Minibinder notes: side-chain substitutions against a Bacteroidales nucleotidyltransferase

The site in question asks a binder to do two things at once. One face of a target helix offers a greasy patch, made of L52, F53, A56 and M59, which calls for hydrophobic side chains that fit closely. Around that patch the surface turns polar and largely acidic: D61 and E63 lie further along the helix, D71 sits in a neighboring strand, and S77 and H78 lie in a loop. A binder has to bury the first region without leaving the second unanswered.

The target is a nucleotidyltransferase from Bacteroidales, possibly one domain of a longer protein. The structures and the binding outcomes below are all computed, not measured, and experiments could disagree with them.

Target sequence: MKNSIIRILKNYFSTQPIQRAWLFGSVSRGEDGPNSDVDILVEFAPNGQVSLFKHASMMTDLENILKRSVDLVSTGSHIFPWVKENIDNEKILIYERETTR

The binder is a minibinder of 84 residues that meets the target with its helix 1 and helix 3. In the starting model, helix 1 supplies I18, A21, L22 and L25 to the greasy patch, R24 to the target's E63, and N28 and Y29 to the loop around H78 and I79. Helix 3 adds A73 against L52, E76 against S51 and F53, and F80 against F53.

Starting binder sequence: MSKKEKKKKKRLKRLKDITKALMRLLKNYYPDFPEPDNADGPSPSTVSKPTDKILKDAAENAEGDDKELLKEARKEFRDFLKNQ

Computed backbone of the complex, before any changes:
């Protein structure tokens, strides 16, 4: 279950302006049930202009693909400093954009 | 159901989905944010008008960087409606 979620997320993020992505929350801890939210932290690409609306569109896309609720938190969001410690304690890197050519 | 009706239904579903995602993101800025009941309207205007009002009210109640972020979100929502 976690491995298929990771594969789906990698494929999706490869087409999006995402620099890095992590899982956190119950899925990252292996404590999720079939109805648990999928909690994702993303770092948007520095040259990508990712608006709040694009952010919402990505959440919608992922919910449609995964058939589960998705909580998508950005490292650049105003609220990240308040939740950072909790997320950092459990996050697992699942995607990193390759910058070498 | 006709082709035209299927297309209108898909557009309405996308509007509802994006509206729900926006409202969930807004709760990250306003934990006491009023619960929206606009996601299940039967037509685009019954979904979009309450959503615009919520974004407007959220921007008016916010301060500093949050205010500008919410104003931008409202502008983008209105642009999304124009391009549907």
């Amino acid at each position: 279950m976690k491995n298929s979620i990771i594969r789906i997320l990698k494929n999706y993020f490869s087409t999006q302006p995402i620099q890095r992505a992590w899982l956190f929350g119950s899925v990252s801890r292996g404590e999720d049930g079939p109805n648990s939210d999928v909690d994702i932290l993303v770092e948007f690409a520095p040259n990508g202009q990712v608006s709040l609306f694009k952010h919402a569109s990505m959440m919608t896309d992922l919910e449609n693909i995964l058939k589960r609720s998705v909580d998508l938190v950005s490292t650049g969001s105003h609220i990240f400093p308040w939740v950072k410690e909790n997320i950092d304690n459990e996050k697992i890197l699942i995607y990193e954009r390759e910058t070498t050519r | 159901m006709s082709k035209k009706e299927k297309k209108k239904k898909k557009r309405l579903k996308r509007l509802k989905d994006i509206t729900k995602a926006l409202m969930r993101l807004l709760k990250n800025y306003y934990p006491d944010f009023p619960e929206p009941d606009n996601a299940d309207g039967p037509s685009p205007s019954t979904v979009s008008k309450p959503t615009d009002k919520i974004l407007k009210d959220a921007a008016e109640n916010a301060e500093g960087d949050d205010k500008e972020l919410l104003k931008e979100a409202r502008k983008e929502f209105r642009d999304f409606l124009k391009n549907q």

The first mutant carries F77->L, which is predicted to have about no effect on binding. Position 77 is on the binder's helix 3, where the phenylalanine makes only slight contact with the target's F53. The leucine rests against F53 more firmly, but the binder's D17, L25 and A73 each lose a contact elsewhere. These changes may roughly cancel, since leucine is still hydrophobic. The parent sequence stays as it is.

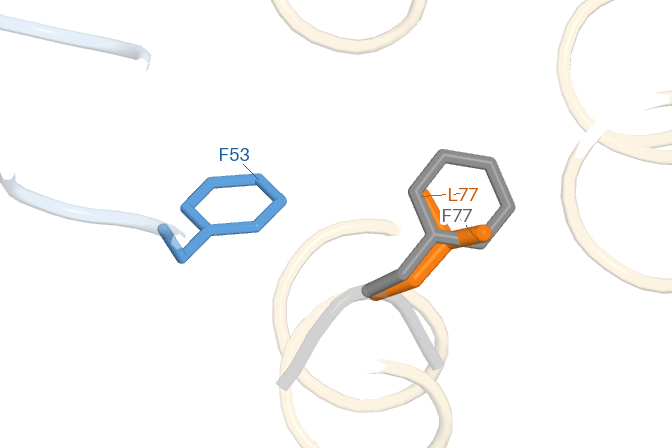
Close-up of F77->L beside the target's F53, with the old side chain in gray, the new one in orange and the target residue in blue. The close-ups each come from a single predicted structure, whose polar contacts are dashed; the text follows the consensus of the predictions, so the two can differ.

When introduced into this binder, I18->T is predicted to leave binding to the target about the same. On helix 1, the isoleucine lies against the target's F53. The threonine keeps that contact, reaches A56 and gains hydrogen bonds to T60, one from its backbone and one from its side chain. In exchange, the binder's D17 loses T60 and R24 loses M59. A plausible reading is that the new polar contacts pay for the lost hydrophobic bulk and little more. The parent sequence is again unchanged.

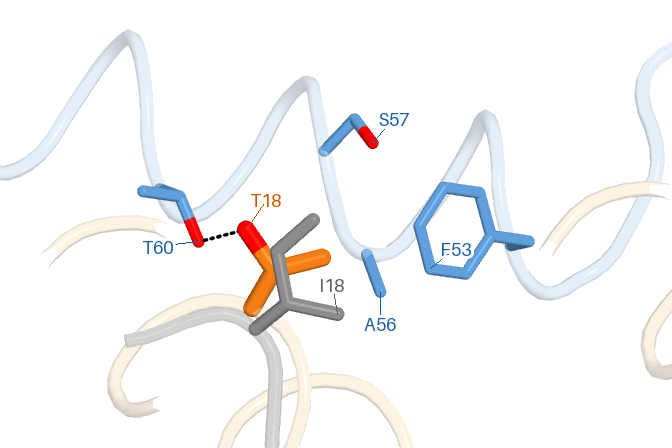
Close-up of I18->T with the target's F53, A56, S57 and T60.

The next mutant carries A73->Y, and it is predicted to underperform the parent sequence in binding the target. A73 is a small helix 3 residue resting against the target's L52. The model gives the tyrosine no placement that can be trusted, so its new contacts are unknown. Its much larger side chain probably does not fit where an alanine did. The substitution is not kept.

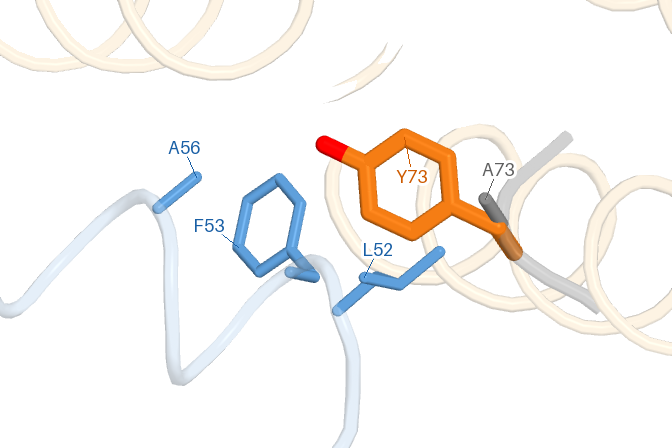
Close-up of A73->Y with the target's L52, F53 and A56.

With L22->Y + F80->D applied, binding to the target is presumably reduced. In the parent sequence, L22 on helix 1 touches the target's L52, F53 and A56, while F80 on helix 3 touches F53. Neither replacement is placed reliably. Both put polar groups where the binder had purely hydrophobic ones, which probably suits this patch poorly, but the pair cannot show which change matters more. The parent sequence stands.

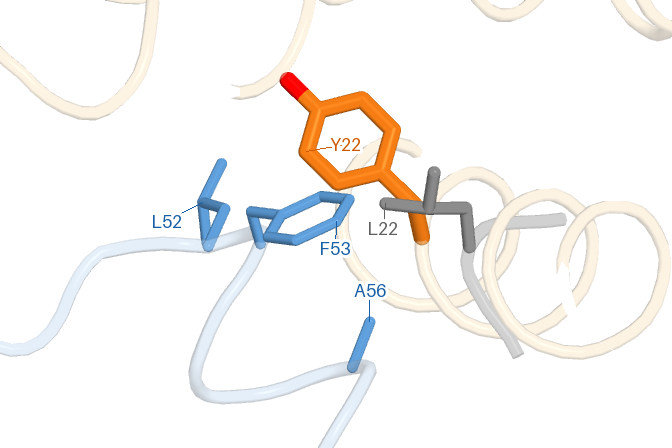
Close-up of L22->Y with the target's L52, F53 and A56.

Note re L25->F + F80->V: the pair is predicted to weaken affinity for the target. L25 is central to helix 1 and reaches the target's L52, H55, A56 and M59; F80 leans on F53. Both new side chains are still hydrophobic, so greasiness alone does not seem to be enough, and size or shape may count. The model does not settle where either one goes, and the two effects remain tangled. Neither is carried forward.

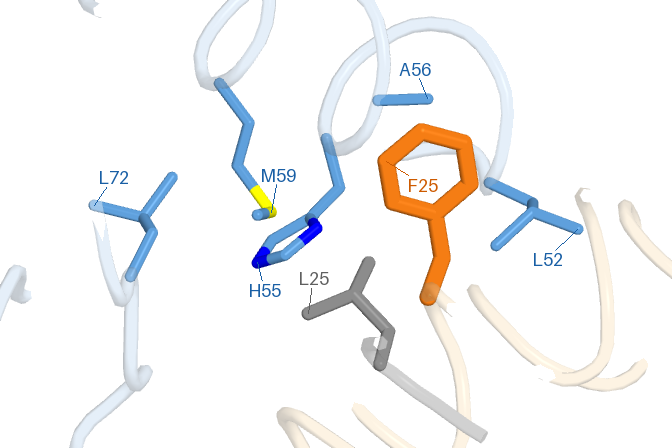
Close-up of L25->F with the target's L52, H55, A56, M59 and L72.

N28->V + E76->L is predicted to weaken binding by a large margin. N28, on helix 1, sits against the target's I79, and E76, on helix 3, hydrogen-bonds to S51 while lying along F53. The model is unsure of both replacements. Each swaps a polar side chain for one that cannot form side-chain hydrogen bonds, and the loss of the E76 bond to S51 may be part of the cost, though the pair does not isolate it. The parent sequence remains the starting one.

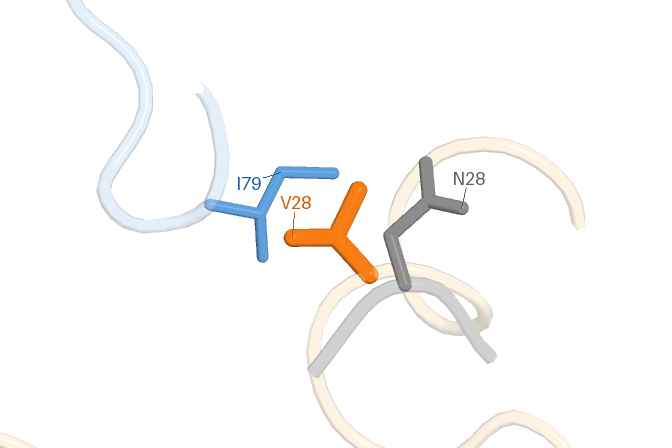
Close-up of N28->V near the target's I79, with the mutant laid onto the earlier design's pose.

When introduced into this binder, Y29->E is predicted to improve binding to the target. The tyrosine, on helix 1, only rests against the target's H78. The glutamate touches both S77 and H78, and its side chain hydrogen-bonds to H78 and to that residue's backbone; the binder's own backbone at position 29 also bonds to H78. A73 loses its contact with L52. A charged, polar side chain probably suits this polar loop better than a large aromatic one. Y29->E joins the parent sequence.

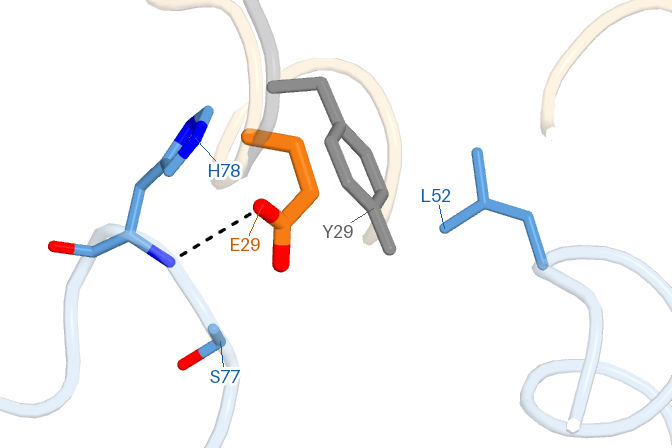
Close-up of Y29->E with the target's L52, S77 and H78, the old binder laid onto the new pose.

The following mutant carries R14->F, and it is predicted to fall far short of the parent sequence in binding the target. R14, on helix 1, forms a salt bridge with the target's D61. Phenylalanine has no charge to offer D61, and the model cannot place it with any certainty. Losing that ionic partner is the likely reason for the drop. R14 stays.

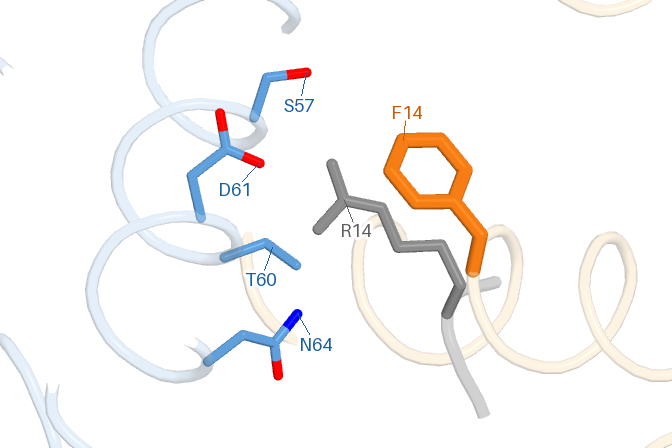
Close-up of R14->F with the target's S57, T60, D61 and N64.

With L25->Y applied, binding to the target is presumably much reduced. The leucine here touches the target's H55, A56 and M59. The tyrosine is bulkier and carries a hydroxyl group, and its position is left unresolved. This time the substitution stands alone, so the predicted loss belongs to position 25 itself. The parent sequence keeps its leucine.

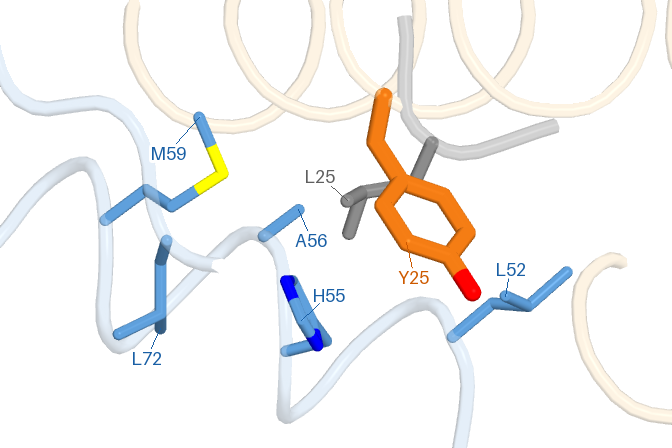
Close-up of L25->Y with the target's L52, H55, A56, M59 and L72.

Note re D17->S: it is predicted to weaken affinity for the target. D17 lies on helix 1 against the target's T60, and the serine keeps that same contact. The contacts therefore do not explain the result. The substitution removes a negative charge and shortens the side chain, but nothing in the model shows why either should matter. D17 is retained.

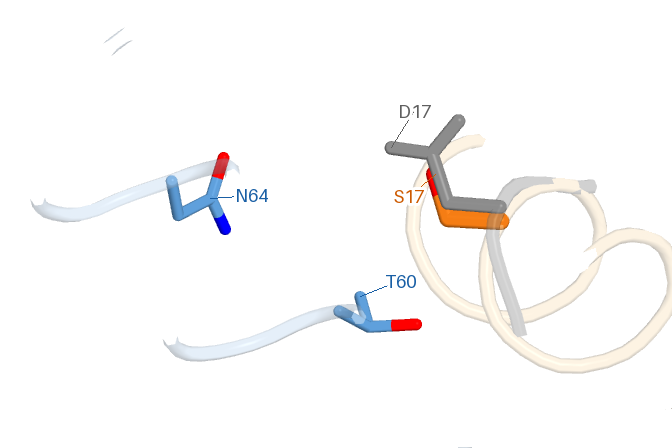
Close-up of D17->S with the target's T60 and N64.

N28->R + D79->A is predicted to improve binding. N28, on helix 1, touches the target's I79. The arginine instead forms a salt bridge with D71, hydrogen-bonds to the backbone of L72 and lies against V73. D79, on helix 3, has no steady contact with the target, and neither does the alanine. The binder's E29 gains a hydrogen bond to S77 but loses some contact with H78. Pairing a positive charge with D71 is the likeliest source of the gain, although D79->A was not tried separately. Both substitutions enter the parent sequence.

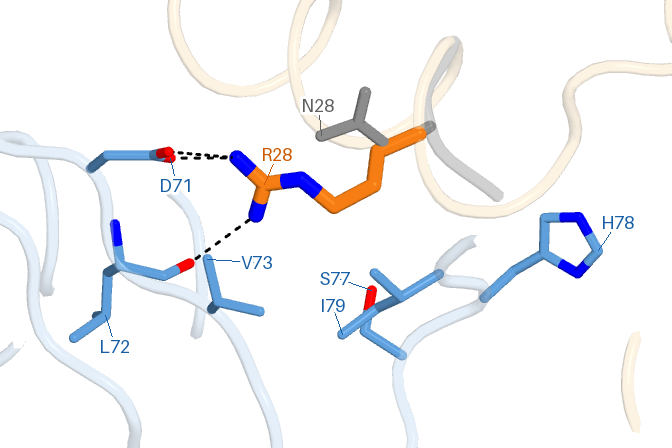
Close-up of N28->R with the target's D71, L72, V73, S77, H78 and I79.

When introduced into this binder, L25->F + F80->K is predicted to impair binding to the target severely. As before, L25 reaches the target's L52, H55, A56 and M59, and F80 lies on F53. Neither new side chain has a dependable position. The lysine brings a charge to a hydrophobic contact, which probably hurts, but the phenylalanine at position 25 changes at the same time and the blame cannot be divided. The parent sequence is unchanged.

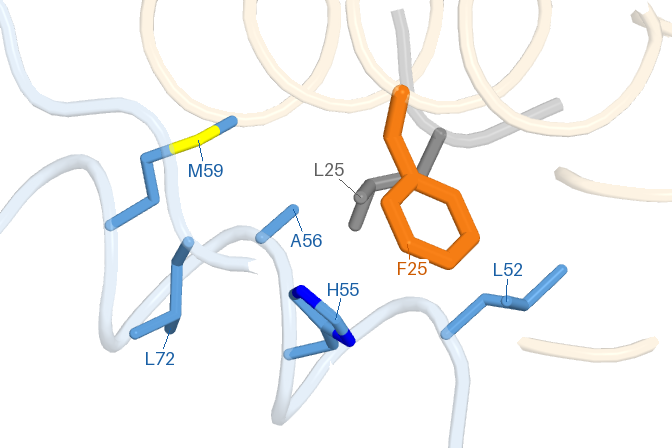
Close-up of L25->F in this second pairing, with the target's L52, H55, A56, M59 and L72.

Another mutant at the same helix 1 position carries L25->I, and it is predicted to do far worse than the parent sequence in binding the target. The isoleucine still touches the target's H55, A56 and M59 but loses L52, and the binder's L26 loses L52 too. L69 and A73 pick up L52, and R28 picks up I79. Isoleucine is as hydrophobic as leucine and similar in size, so its different branching may fit this spot less well. L25 remains.

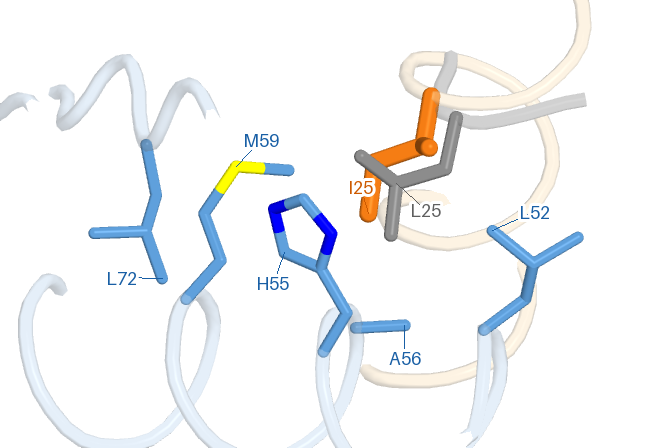
Close-up of L25->I with the target's L52, H55, A56, M59 and L72.

With F77->M applied, binding to the target is presumably much reduced. Both the phenylalanine and the methionine, on helix 3, lie against the target's F53. Elsewhere the binder's L22 loses F53, R24 loses M59 and L26 loses L52, while I18, A21 and R28 each gain a contact. Losing an aromatic ring beside F53 might contribute, yet F77->L was about neutral in the earlier parent sequence, so the size of this drop is not really explained. F77 is kept.

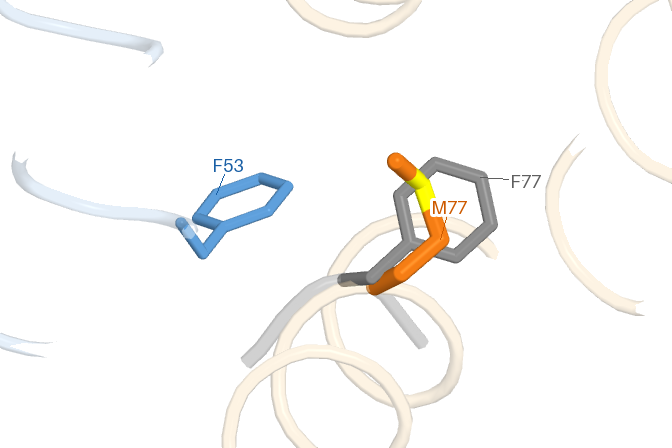
Close-up of F77->M with the target's F53.

Note re A73->E: it is predicted to weaken affinity for the target greatly. On helix 3, A73 has only marginal contact with the target's S51, L52 and F53. The glutamate gains more, touching S51 and L52 and hydrogen-bonding to the backbone of L52 and F53. Meanwhile, on helix 1, L22 loses A56, R24 loses M59 and L25 loses L52. The larger, charged side chain may gain its bonds at the expense of the hydrophobic contacts. The alanine stays.

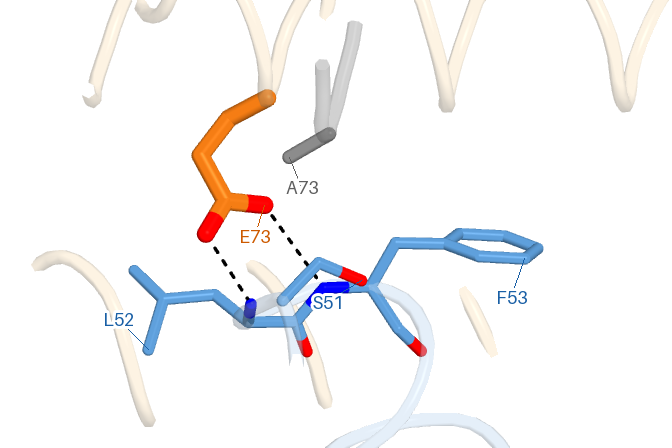
Close-up of A73->E with the target's S51, L52 and F53.

A21->N is predicted to improve binding. A21, on helix 1, touches the target's A56. The asparagine keeps A56, adds M59 and hydrogen-bonds to T60 and E63. R28 also regains I79, while R24 gives up M59. This position borders both the greasy patch and the polar residues beyond it, so a modest polar side chain can plausibly serve both. A21->N is carried forward.

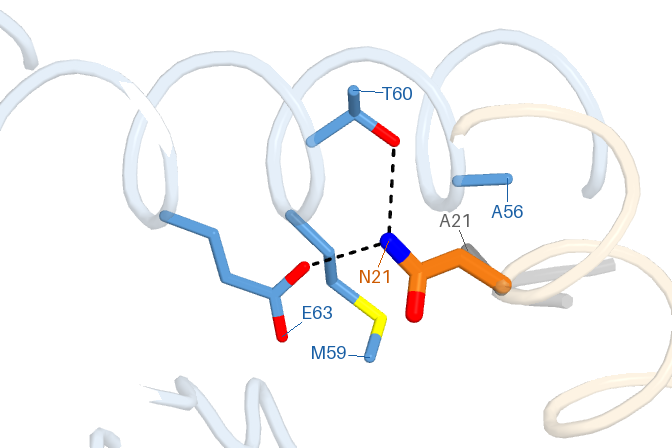
Close-up of A21->N with the target's A56, M59, T60 and E63.

When introduced into this binder, D66->E + L81->I is predicted to impair binding to the target severely. Both positions are on helix 3. D66 has a faint contact with the target's H78, which the glutamate does not hold steadily; position 81 has no steady contact before or after. The binder's L25 loses L52 and R28 loses I79. These changes look too small to account for so large a drop, and the two substitutions cannot be separated. The parent sequence stands.

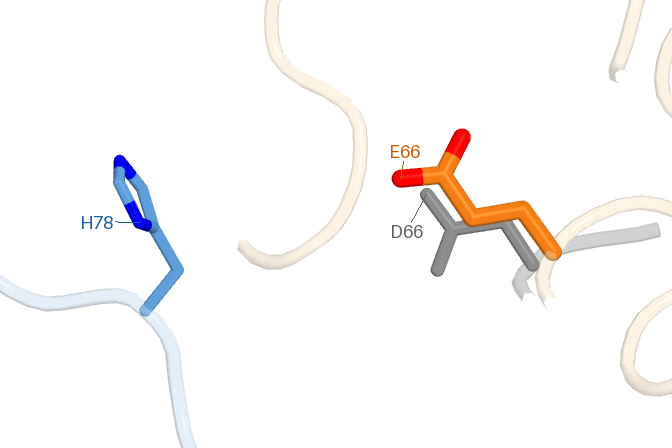
Close-up of D66->E near the target's H78.

This mutant carries L22->A, and it is predicted to trail the parent sequence by a wide margin in binding the target. The leucine, on helix 1, touches the target's L52, F53 and A56; the alanine keeps the first two and loses A56. I18 gains A56 and S57, but R28 loses I79 and E76 loses its hydrogen bond to S51. The smaller side chain probably fills less of the greasy patch than leucine does. L22 is kept.

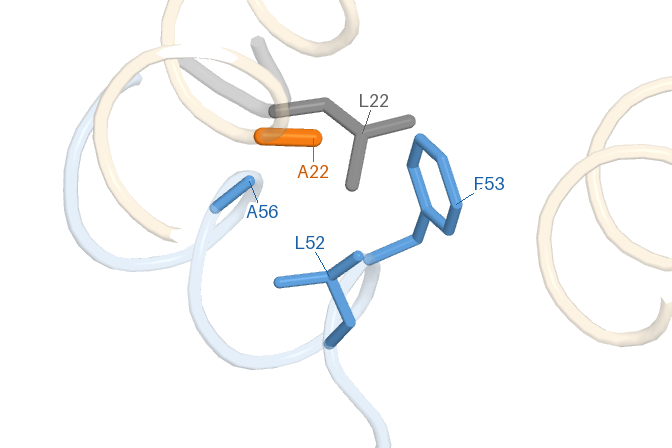
Close-up of L22->A with the target's L52, F53 and A56.

With A73->K applied, binding to the target is presumably much reduced. On helix 3, the alanine's light contact with the target's S51, L52 and F53 becomes a contact with L52 alone. E76 gains S51, but on helix 1 L22 loses A56, R24 loses its salt bridge with D71 and R28 loses I79. As with the tyrosine and the glutamate, the added bulk is a likely problem here. The substitution is dropped.

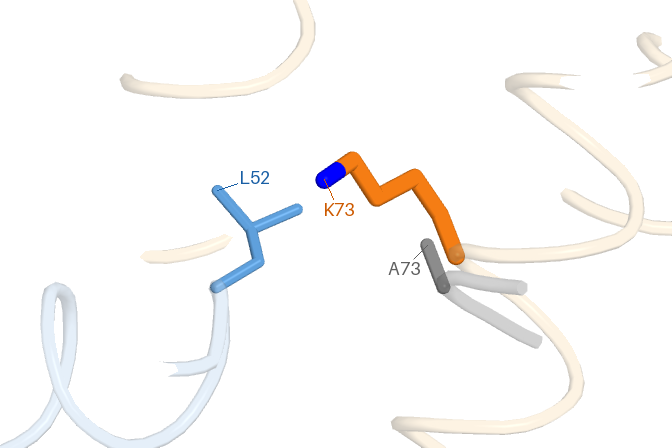
Close-up of A73->K with the target's L52, the old binder laid onto the new pose.

The best design overall is therefore the starting binder with A21->N, N28->R, Y29->E and D79->A. It is predicted to bind far better than the starting sequence, and its modelled interface is a confident one.

Best binder sequence: MSKKEKKKKKRLKRLKDITKNLMRLLKREYPDFPEPDNADGPSPSTVSKPTDKILKDAAENAEGDDKELLKEARKEFRAFLKNQ

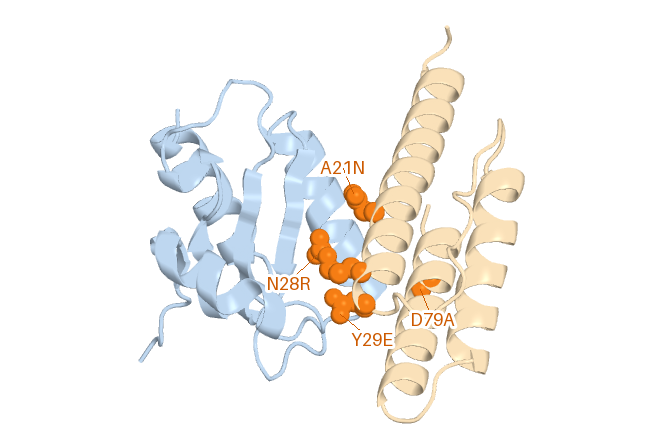
The whole complex of the best design, with the target in pale blue, the binder in pale orange and the side chains that differ from the start shown as orange spheres.

What this target wants, as far as the predictions go, is a binder whose helix 1 carries most of the interface. At its center, the predictions favor leucine at positions 22 and 25, against the target's L52, A56 and neighboring residues. Alanine at 22, and tyrosine or isoleucine at 25, are each predicted to cost a great deal on their own. Position 18 looks more forgiving, with isoleucine and threonine about equal.

Around that core, the predictions favor side chains that answer the target's polar groups: arginine at 14 for D61, asparagine at 21 for T60 and E63, and glutamate at 29 for S77 and H78. Arginine at 28, facing D71, also looks favorable, though it was tried only together with D79->A. Aspartate at 17 is preferred to serine for reasons the contacts do not show.

On helix 3, position 73 should stay small, since tyrosine, glutamate and lysine are all predicted to hurt there, even when they gain contacts. Phenylalanine at 80 and glutamate at 76 look worth keeping, but they were changed only alongside other residues, so that advice is tentative. At 77, phenylalanine is the safer choice: leucine was about neutral in the starting binder, and methionine was much worse in a later one. The main things to avoid are bulk at 73, a lost positive charge at 14 and any disturbance of the two central leucines.